Side-chain replacements in an antibody Fv against a fervidolysin-like prodomain

The site on this target, a fervidolysin-like N-terminal prodomain domain-containing protein from the Parcubacteria group, poses a problem of mixed chemistry. Its strands and loops present greasy side chains next to hydroxyls, an arginine and backbone polar groups. A binder has to cover the nonpolar surface while compensating any polar group it cuts off from water.

Target sequence: MEQAEFAPGTVIVMLKPDASNEEFKRYLGGDGLSIINYLSTLGTYLIRVPDGEEIRWVKIFGSRPNVRAASVTHRIGIV

Starting Fv: VH: QVQLVQSGAEVKKPGSSVKVSCKASGGSLNEYLVSWVRQAPGQGLEWMGGILPAFGVINYAQKFQGRVTITADESTSTAYMELSSLRSEDTAVYYCARSGDRRDGYALAVWGQGTTVTVSS VL: QSVLTQPPSVSEAPRQRVTISCSGSSSLGDDFVVNWYQQLPGKAPKLLIYYNNKRPSGVSDRFSGSKSGTSASLAISGLQSEDEADYYCAASDSSFLGEVFGGGTQLTVL

The two are predicted to dock like this:
């Protein structure tokens, strides 16, 4: 169950309260990633990443100074 | 001002399930983190799991993985927590809580009144 | 194994200042975020301090929070009898949907 607990090709990124949305979007453009959805109330993005690279991108995002938290999506079959 | 109103107290037998509801009035749940936190008699607060309904994302505390199901219904602004295979140790007050806006630091800013669940034979 | 350690109880006289400590285990690292909750007897918890040291609207400036490394502290000045409550620190890690609560501290105003 744990290995099937997240949706392929997506990660969630929550920005720190004072982080720039525009600076974060520039990161995404430079990395070839795309935004699936954004919640302005939480400063939180749902990001399309290559299938199989979800854990790698969670680590990359989690290490950035403007990111509060990053996580895989814990649902299967998001459609 | 948003308020979270929870369903009423429950008395359950061991081995059964309980489903607690948490309805937002004067506000929304869909765009926020919604958490479930329980408190056994005389004990501290224990996080059980949370949901970000707009993304359909759910995370459960390892202790409850496999026994807890958290859902949300956008159309009624209601979240639900179902705990199965109840034991006497599950006797507690169950709270729902919602995060604030990004500027409020994502902490659990709004709490329901709590739902007492008693598990006894 | 408690991830956040709080003293079980503290007490202090009216109008004085009290500090409640919250020590995080090394497994959290030193950049976790601390929130504080107040729980009056028989009531739901209430957010008191978020993001280490910020107060929500409506919370008295008698309450202040601080964090240095893995140690956090809640200070309450000008103690009043209505401050008698349980106080919980909580930490959010990088997985943002998870929170860990300390064991709670019972404050008595003597």
């Amino acid at each position: 169950m744990e290995q099937a607990e997240f949706a392929p090709g997506t990660v969630i990124v929550m920005l720190k309260p004072d982080a720039s949305n525009e600076e974060f979007k520039r990161y995404l453009g430079g990395d070839g990633l795309s935004i699936i959805n954004y919640l302005s109330t939480l400063g939180t993005y749902l990001i399309r990443v290559p299938d199989g690279e979800e854990i790698r991108w969670v680590k990359i995002f989690g290490s950035r100074p403007n990111v509060r938290a990053a996580s895989v999506t814990h649902r299967i079959g998001i459609v | 001002q948003v308020q979270l109103v929870q369903s009423g107290a429950e008395v359950k037998k061991p081995g059964s399930s309980v489903k607690v509801s948490c309805k937002a009035s004067g506000g929304s749940l869909n765009e926020y983190l919604v958490s479930w936190v329980r408190q056994a008699p005389g004990q501290g607060l224990e996080w059980m799991g949370g949901i970000l309904p707009a993304f359909g994302v759910i995370n459960y505390a390892q202790k409850f993985q496999g026994r807890v199901t958290i859902t949300a219904d956008e159309s009624t602004s209601t979240a639900y927590m179902e705990l199965s295979s109840l034991r006497s140790e599950d006797t507690a007050v169950y709270y729902c809580a919602r995060s604030g806006d990004r500027r409020d630091g994502y902490a659990l800013a709004v709490w329901g009144q709590g739902t007492t669940v008693t598990v006894s034979s | 194994q408690s991830v956040l350690t709080q003293p079980p109880s503290v007490s202090e006289a009216p109008r004085q200042r009290v500090t409640i400590s919250c020590s995080g285990s090394s497994s959290l690292g030193d950049d976790f975020v601390v929130n504080w909750y107040q729980q009056l007897p028989g009531k739901a918890p209430k957010l008191l301090i978020y993001y280490n040291n910020k107060r929500p609207s409506g919370v008295s400036d008698r309450f202040s929070g601080s964090k240095s490394g893995t140690s956090a502290s809640l200070a309450i000045s000008g103690l009043q009898s209505e401050d008698e409550a349980d106080y919980y620190c909580a930490a959010s890690d990088s997985s943002f949907l998870g929170e860990v609560f300390g064991g709670g501290t019972q404050l008595t105003v003597l």

Binder residues carry the prefix H: for the heavy chain or L: for the light chain, and target residues have no prefix. Numbering runs sequentially along each chain and follows no antibody convention. All structures and binding effects here are computed and would need confirming by experiment. Each step is made on, and compared with, the best design so far, called the reference.

Step 1 sets H:Y32N with H:N59D against the starting design, and the predicted advantage goes to the variant. In CDR-H1, the tyrosine rests on T41, whereas the smaller asparagine only grazes L42. In CDR-H2, the aspartate gives up the contact with H74. These local losses do not explain a gain, but the pose also shifts, and H:R103 reaches K16, P17 and A19 as H:R102 loses hydrogen bonds there. The benefit may come from that rearrangement. Both replacements enter the reference.

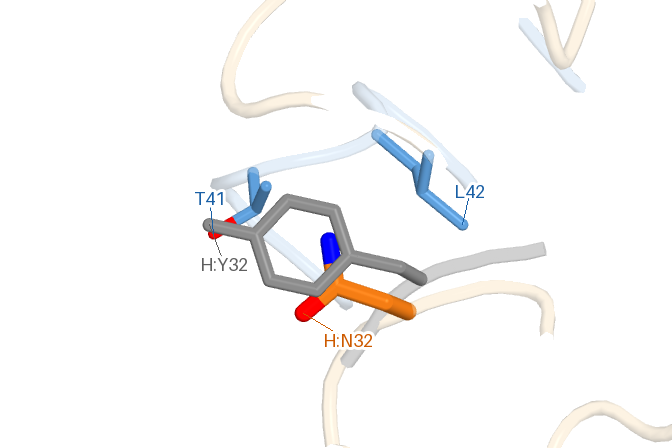
H:Y32N with target T41 and L42, showing the old side chain in gray, the new one in orange and the target residues in blue. Each close-up shows one of several predicted models, with close polar atoms joined by dashes; the discussion ignores those that don't recur across predictions.

Step 2 puts H:E31D and H:R102P on the binder, and predicted binding is far down. In the reference, H:E31 lies against L39, and H:R102 in CDR-H3 brushes T41 and L42. The variant cannot be placed reliably on the target, so its contacts are unknown. Proline restricts the backbone and lacks an amide hydrogen, which could distort the loop, although the shorter acid may also contribute.

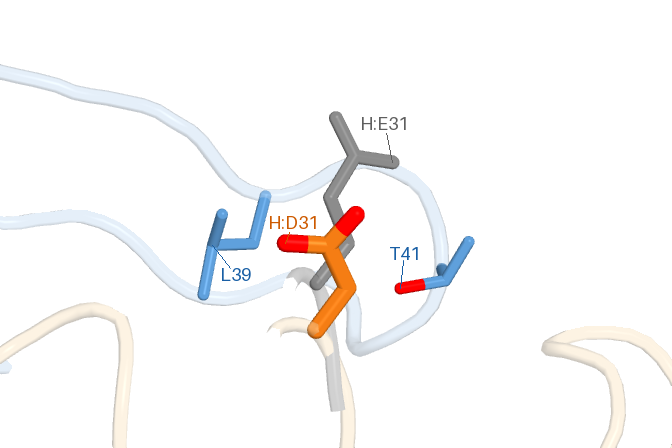
H:E31D beside target L39 and T41.

In step 3, the variant with H:D59N and H:D104T is expected to bind more tightly than the reference. Neither aspartate nor the restored asparagine at H:59 holds a steady contact, while the threonine in CDR-H3 just reaches R68. The pose shifts again: H:R103 leaves K16, P17 and A19, H:E31 hydrogen-bonds to T41, and H:R102 pairs backbone to backbone with T41 and settles on L42. Shedding two negative charges may favor this seating. The variant becomes the reference, differing from the start by H:Y32N and H:D104T.

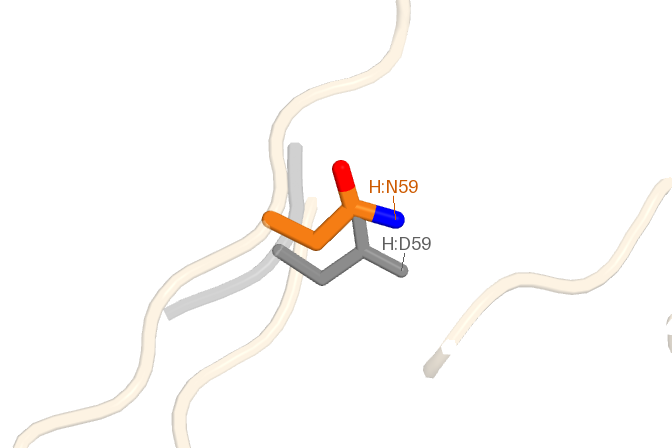
H:D59N, with no target residue near enough to be drawn.

In step 4, the variant with H:E31N and H:R102Y shows greatly reduced binding in the model. The glutamate it replaces touches L39 and bonds to T41. The arginine lies across P17, L42 and G43, with its backbone bonded to T41 and R68. No dependable pose emerges for the variant, so it is only an inference that disturbing two contacts around T41 causes the loss.

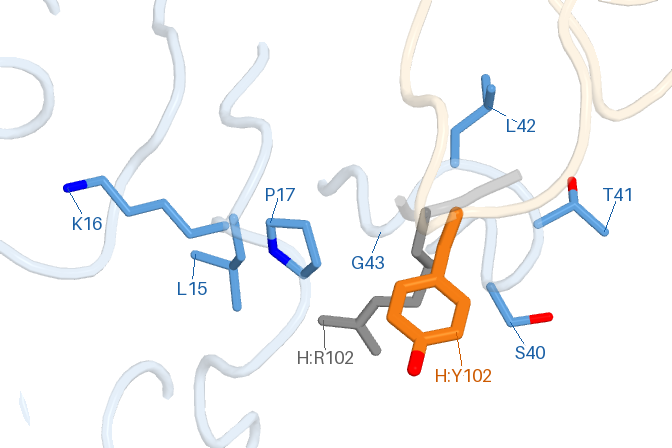
H:R102Y with target L15 to P17 and S40 to G43.

In step 5, the binder bearing L:Y50K and L:F96Y is predicted to underperform the reference by a wide margin. The framework tyrosine skims R68, while the lysine finds no lasting partner. In CDR-L3, the ring at L:96 trades packing on S71 for a faint touch on I78 and V79. Although L:V33 gains contact with R68, the backbones of H:R102 and H:R103 lose their bonds to it. A new positive charge near that arginine may be unsettling it.

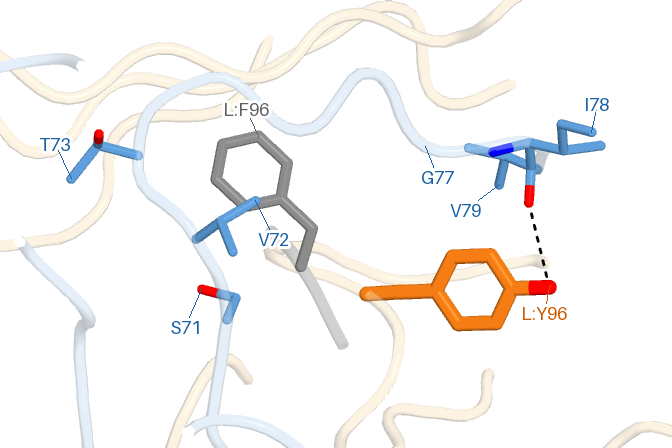
L:F96Y with target S71 to T73 and G77 to V79.

As a result of H:Y106W and L:Y51I in step 6, computed affinity decreases sharply. The CDR-H3 tyrosine spans M14 and L42, whereas the bulkier tryptophan keeps M14 and meets A69 in place of L42. In CDR-L2, isoleucine lies against R68 as the tyrosine does. The lost L42 contact is thus the visible candidate, though the two replacements cannot be separated.

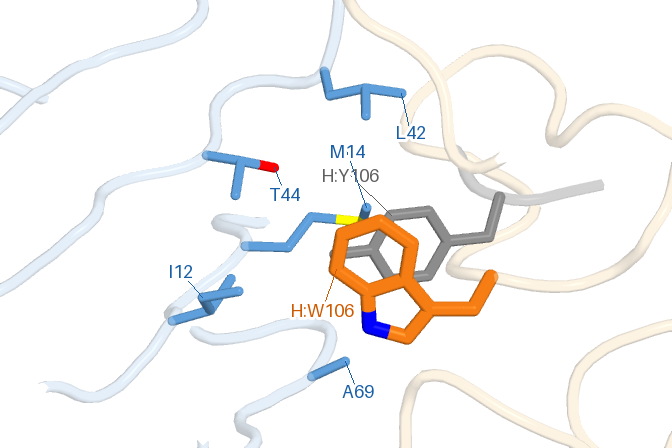
H:Y106W among target I12, M14, L42, T44 and A69.

Step 7 sets H:R102F with L:Y50D against the reference, which keeps a large predicted advantage. Phenylalanine preserves packing on P17 and L42 and the backbone pairing with T41, but loses G43 and the bond to R68. H:E31 also loses its bond to T41. The aspartate at L:50 forms no steady contact with R68 despite its complementary charge. Covering P17 and L42 appears insufficient when the surrounding polar contacts lapse.

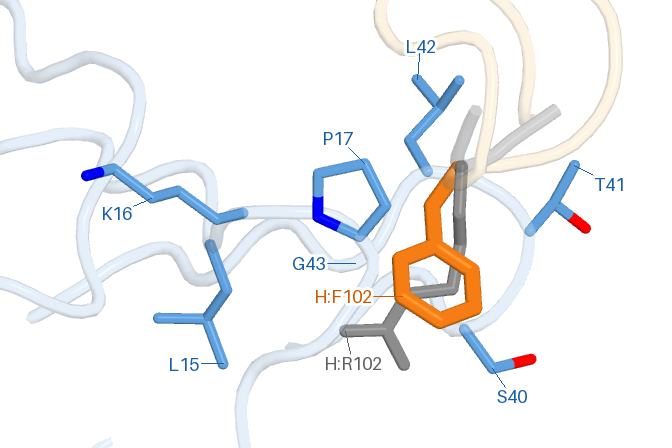
H:R102F with target L15 to P17 and S40 to G43.

Step 8 puts H:A54S and L:Y51D on the binder, and predicted binding is up. In CDR-H2, position H:54 exchanges packing on L39 for a hydrogen bond to N37, made through its backbone rather than the new hydroxyl. The aspartate at L:51 touches R68 more lightly than the tyrosine does. A negative charge near that arginine could help, but no salt bridge is seen, and neither replacement can take the credit alone. Both are carried forward.

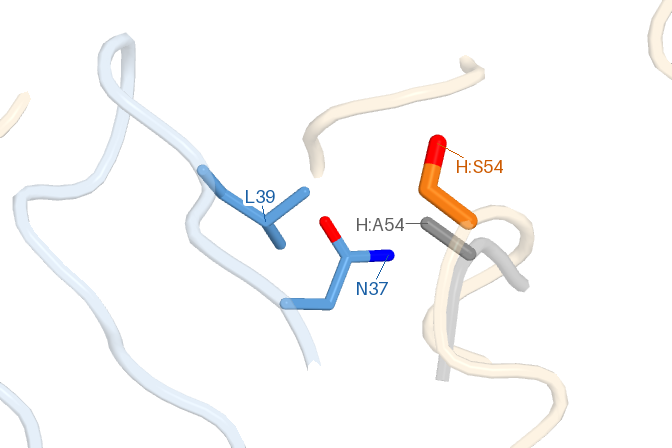
H:A54S beside target N37 and L39.

In step 9, the variant with H:Y106L and L:D51T is expected to bind far less tightly than the reference. Leucine holds M14 but not L42, and threonine keeps only a glancing contact with R68. Gains elsewhere, including a bond from H:N59 to H74, do not compensate. Both leucine and tryptophan lose L42, suggesting that tyrosine has the shape to span the two side chains. Removing the charge at L:51 may add to the cost.

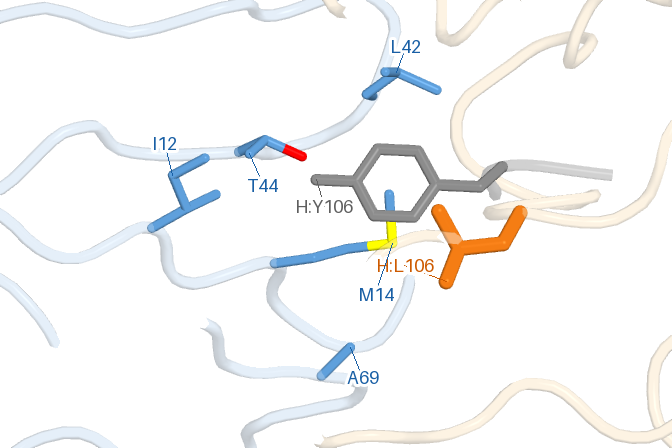
H:Y106L among target I12, M14, L42, T44 and A69.

In step 10, the variant with H:G56Q and L:S95R shows essentially unchanged binding in the model. Position H:56 has no stable contact either way. The arginine in CDR-L3 merely skirts A70, S71 and V72, and both L:94 and L:95 lose their backbone pairing with A70. A new bond from H:E31 to S40 and packing of H:F55 on Y38 may offset this. Neither replacement is kept.

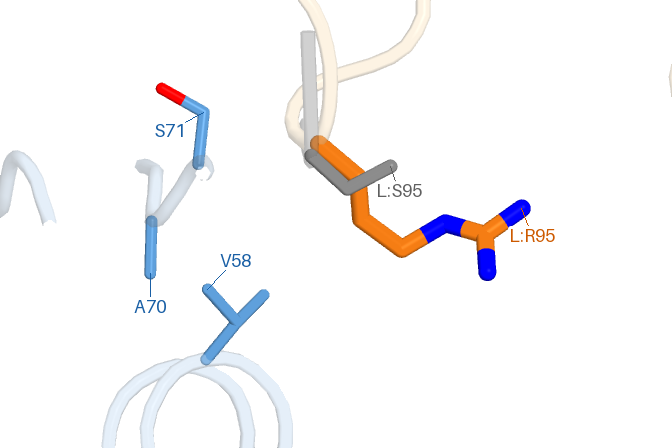
L:S95R with target V58, A70 and S71.

In step 11, the binder bearing H:R102Y and H:T104S is predicted to fall far short of the reference. In the current reference, the arginine side chain hydrogen-bonds to Y38 and the backbone of S40. Tyrosine retains P17, L42 and the T41 pairing but loses both of those bonds and the backbone bond to R68, while H:Y106 slips off L42. Serine grazes R68 much as threonine does, so the contacts point toward H:102, where a rigid ring probably cannot mimic a flexible chain tipped with several donors.

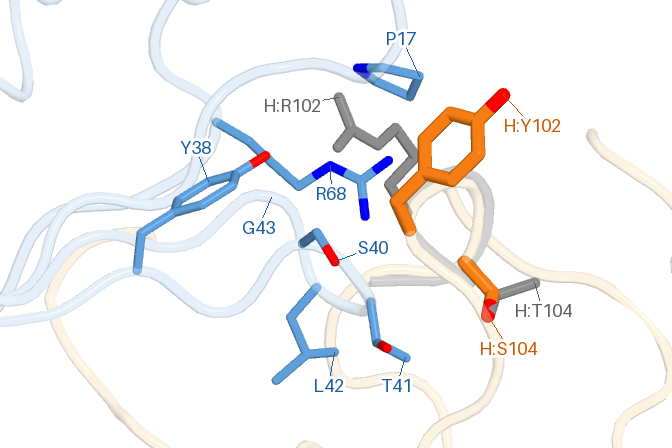
H:R102Y and H:T104S with target P17, Y38, S40 to G43 and R68.

With H:L52V and H:R102V in step 12, computed affinity decreases. Shortening H:52 in CDR-H2 removes a marginal contact with I12. Valine at H:102 keeps L42 and the backbone bonds to T41 and R68, but reaches none of P17, Y38 and S40. The bond from H:E31 to T41 also goes. The backbone contacts alone seem unable to stand in for the long side chain.

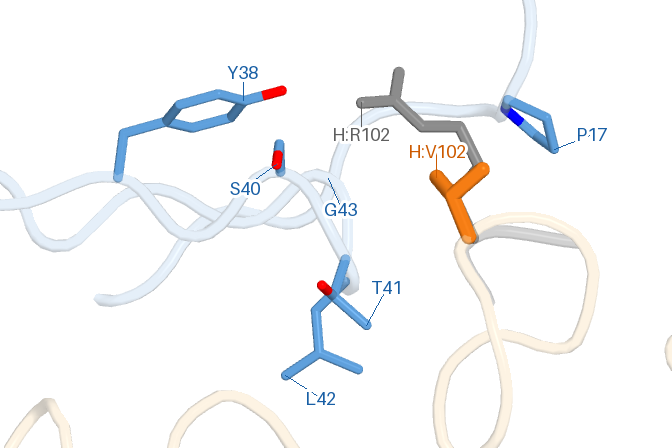
H:R102V with target P17, Y38 and S40 to G43.

Step 13 sets H:S54P with H:R102K against the reference, and the predicted advantage stays with the reference. Proline rests on L39 and gives up the bond to N37. Lysine preserves the arginine's charge, packing and backbone bonds, yet misses Y38 and S40, and H:Y106 again loses L42. This suggests that the geometry of the guanidinium group matters beyond its charge, though the proline may share responsibility.

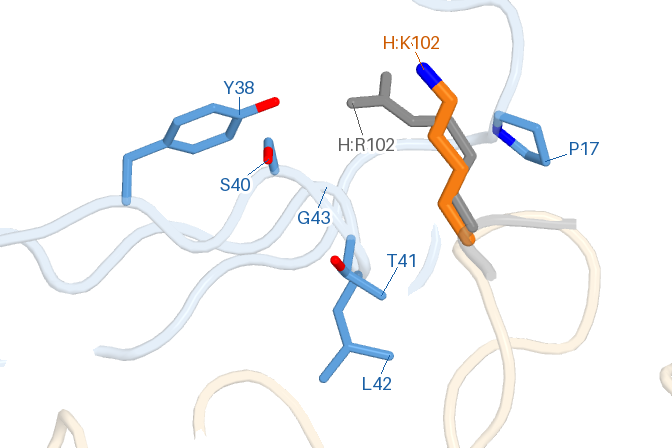
H:R102K with target P17, Y38 and S40 to G43.

Step 14 puts H:F55Y and H:R102A on the binder, and predicted binding is down steeply. The CDR-H2 phenylalanine sits on a largely nonpolar strand surface formed by I12, N37, L39 and T44 to L46. Tyrosine keeps all but Y45 and adds hydrogen bonds to T44 and L46. Alanine loses P17, Y38 and S40, while H:S54 releases N37 and H:Y106 releases L42. The added bonds do not rescue the pair, and the hydroxyl's own effect remains unknown.

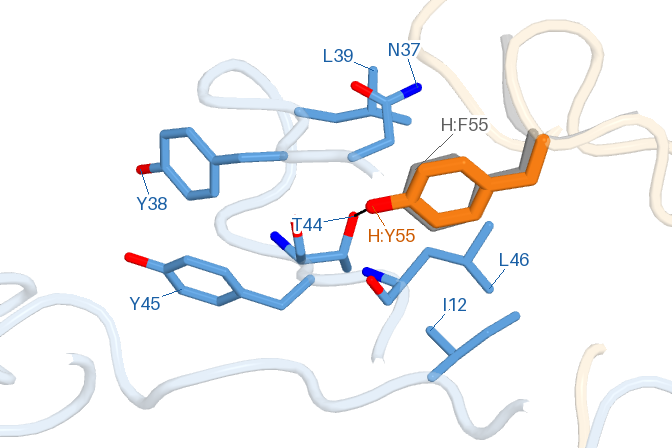
H:F55Y with target I12, N37 to L39 and T44 to L46.

In step 15, the variant with H:I58L and H:R103I is expected to bind much less tightly than the reference. Position H:58 moves from a light touch on H74 to packing on I76, and isoleucine at H:103 keeps the backbone bond to R68. These contacts do not explain the loss.

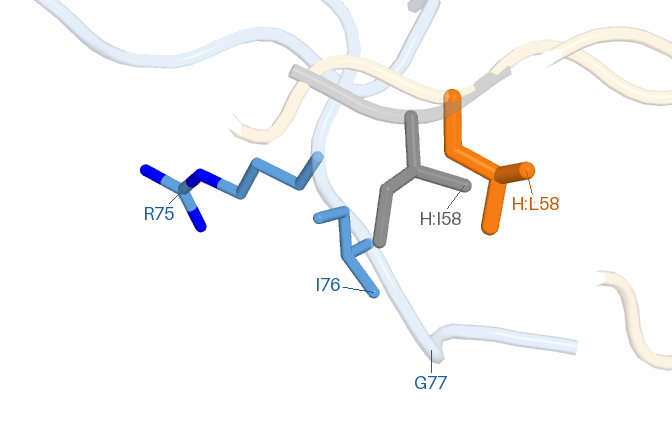
H:I58L beside target R75, I76 and G77.

The best design overall is the reference from step 8, which carries H:Y32N, H:A54S, H:D104T and L:Y51D and is predicted to bind far better than the start. Its interface is modelled with confidence and includes framework contacts from H:W47 to V79 and from H:Q65 to I76 and G77.

Final Fv: VH: QVQLVQSGAEVKKPGSSVKVSCKASGGSLNENLVSWVRQAPGQGLEWMGGILPSFGVINYAQKFQGRVTITADESTSTAYMELSSLRSEDTAVYYCARSGDRRTGYALAVWGQGTTVTVSS VL: QSVLTQPPSVSEAPRQRVTISCSGSSSLGDDFVVNWYQQLPGKAPKLLIYDNNKRPSGVSDRFSGSKSGTSASLAISGLQSEDEADYYCAASDSSFLGEVFGGGTQLTVL

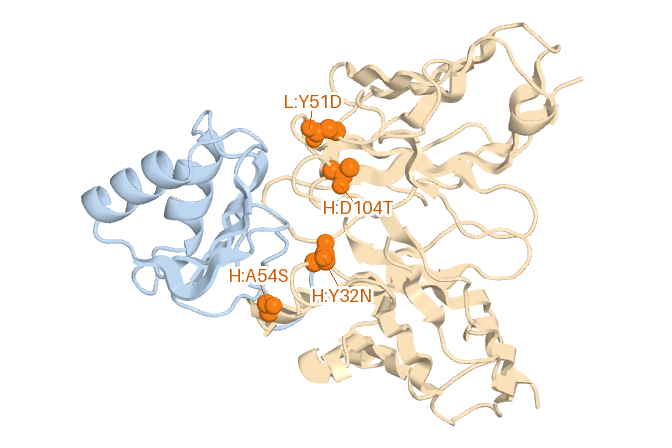
The whole final complex, with the target in pale blue, the binder in pale orange and the side chains that differ from the start as orange spheres.

The predictions favor a binder that combines nonpolar packing with well-placed hydrogen bonds, although paired replacements make each single-position preference an inference. In CDR-H3, they favor arginine at H:102 to cover P17 and L42 while bonding to Y38 and S40, and tyrosine at H:106 to span M14 and L42. An aromatic H:F55 and a small nonpolar H:V57 cover the patch around I12. Hydrogen bonds come from H:E31 to S40 and T41, and from the backbones of H:S54 to N37, H:R103 to R68, and L:S94 and L:S95 to A70. Small, neutral polar residues at H:32, H:54 and H:104 and an aspartate at L:51 accompany the predicted gains. The predictions argue against replacing H:R102, even with lysine, and against tryptophan or leucine at H:106. They also counsel caution at H:E31, H:R103 and L:Y50, where every replacement tried belongs to a pair with much weaker computed binding.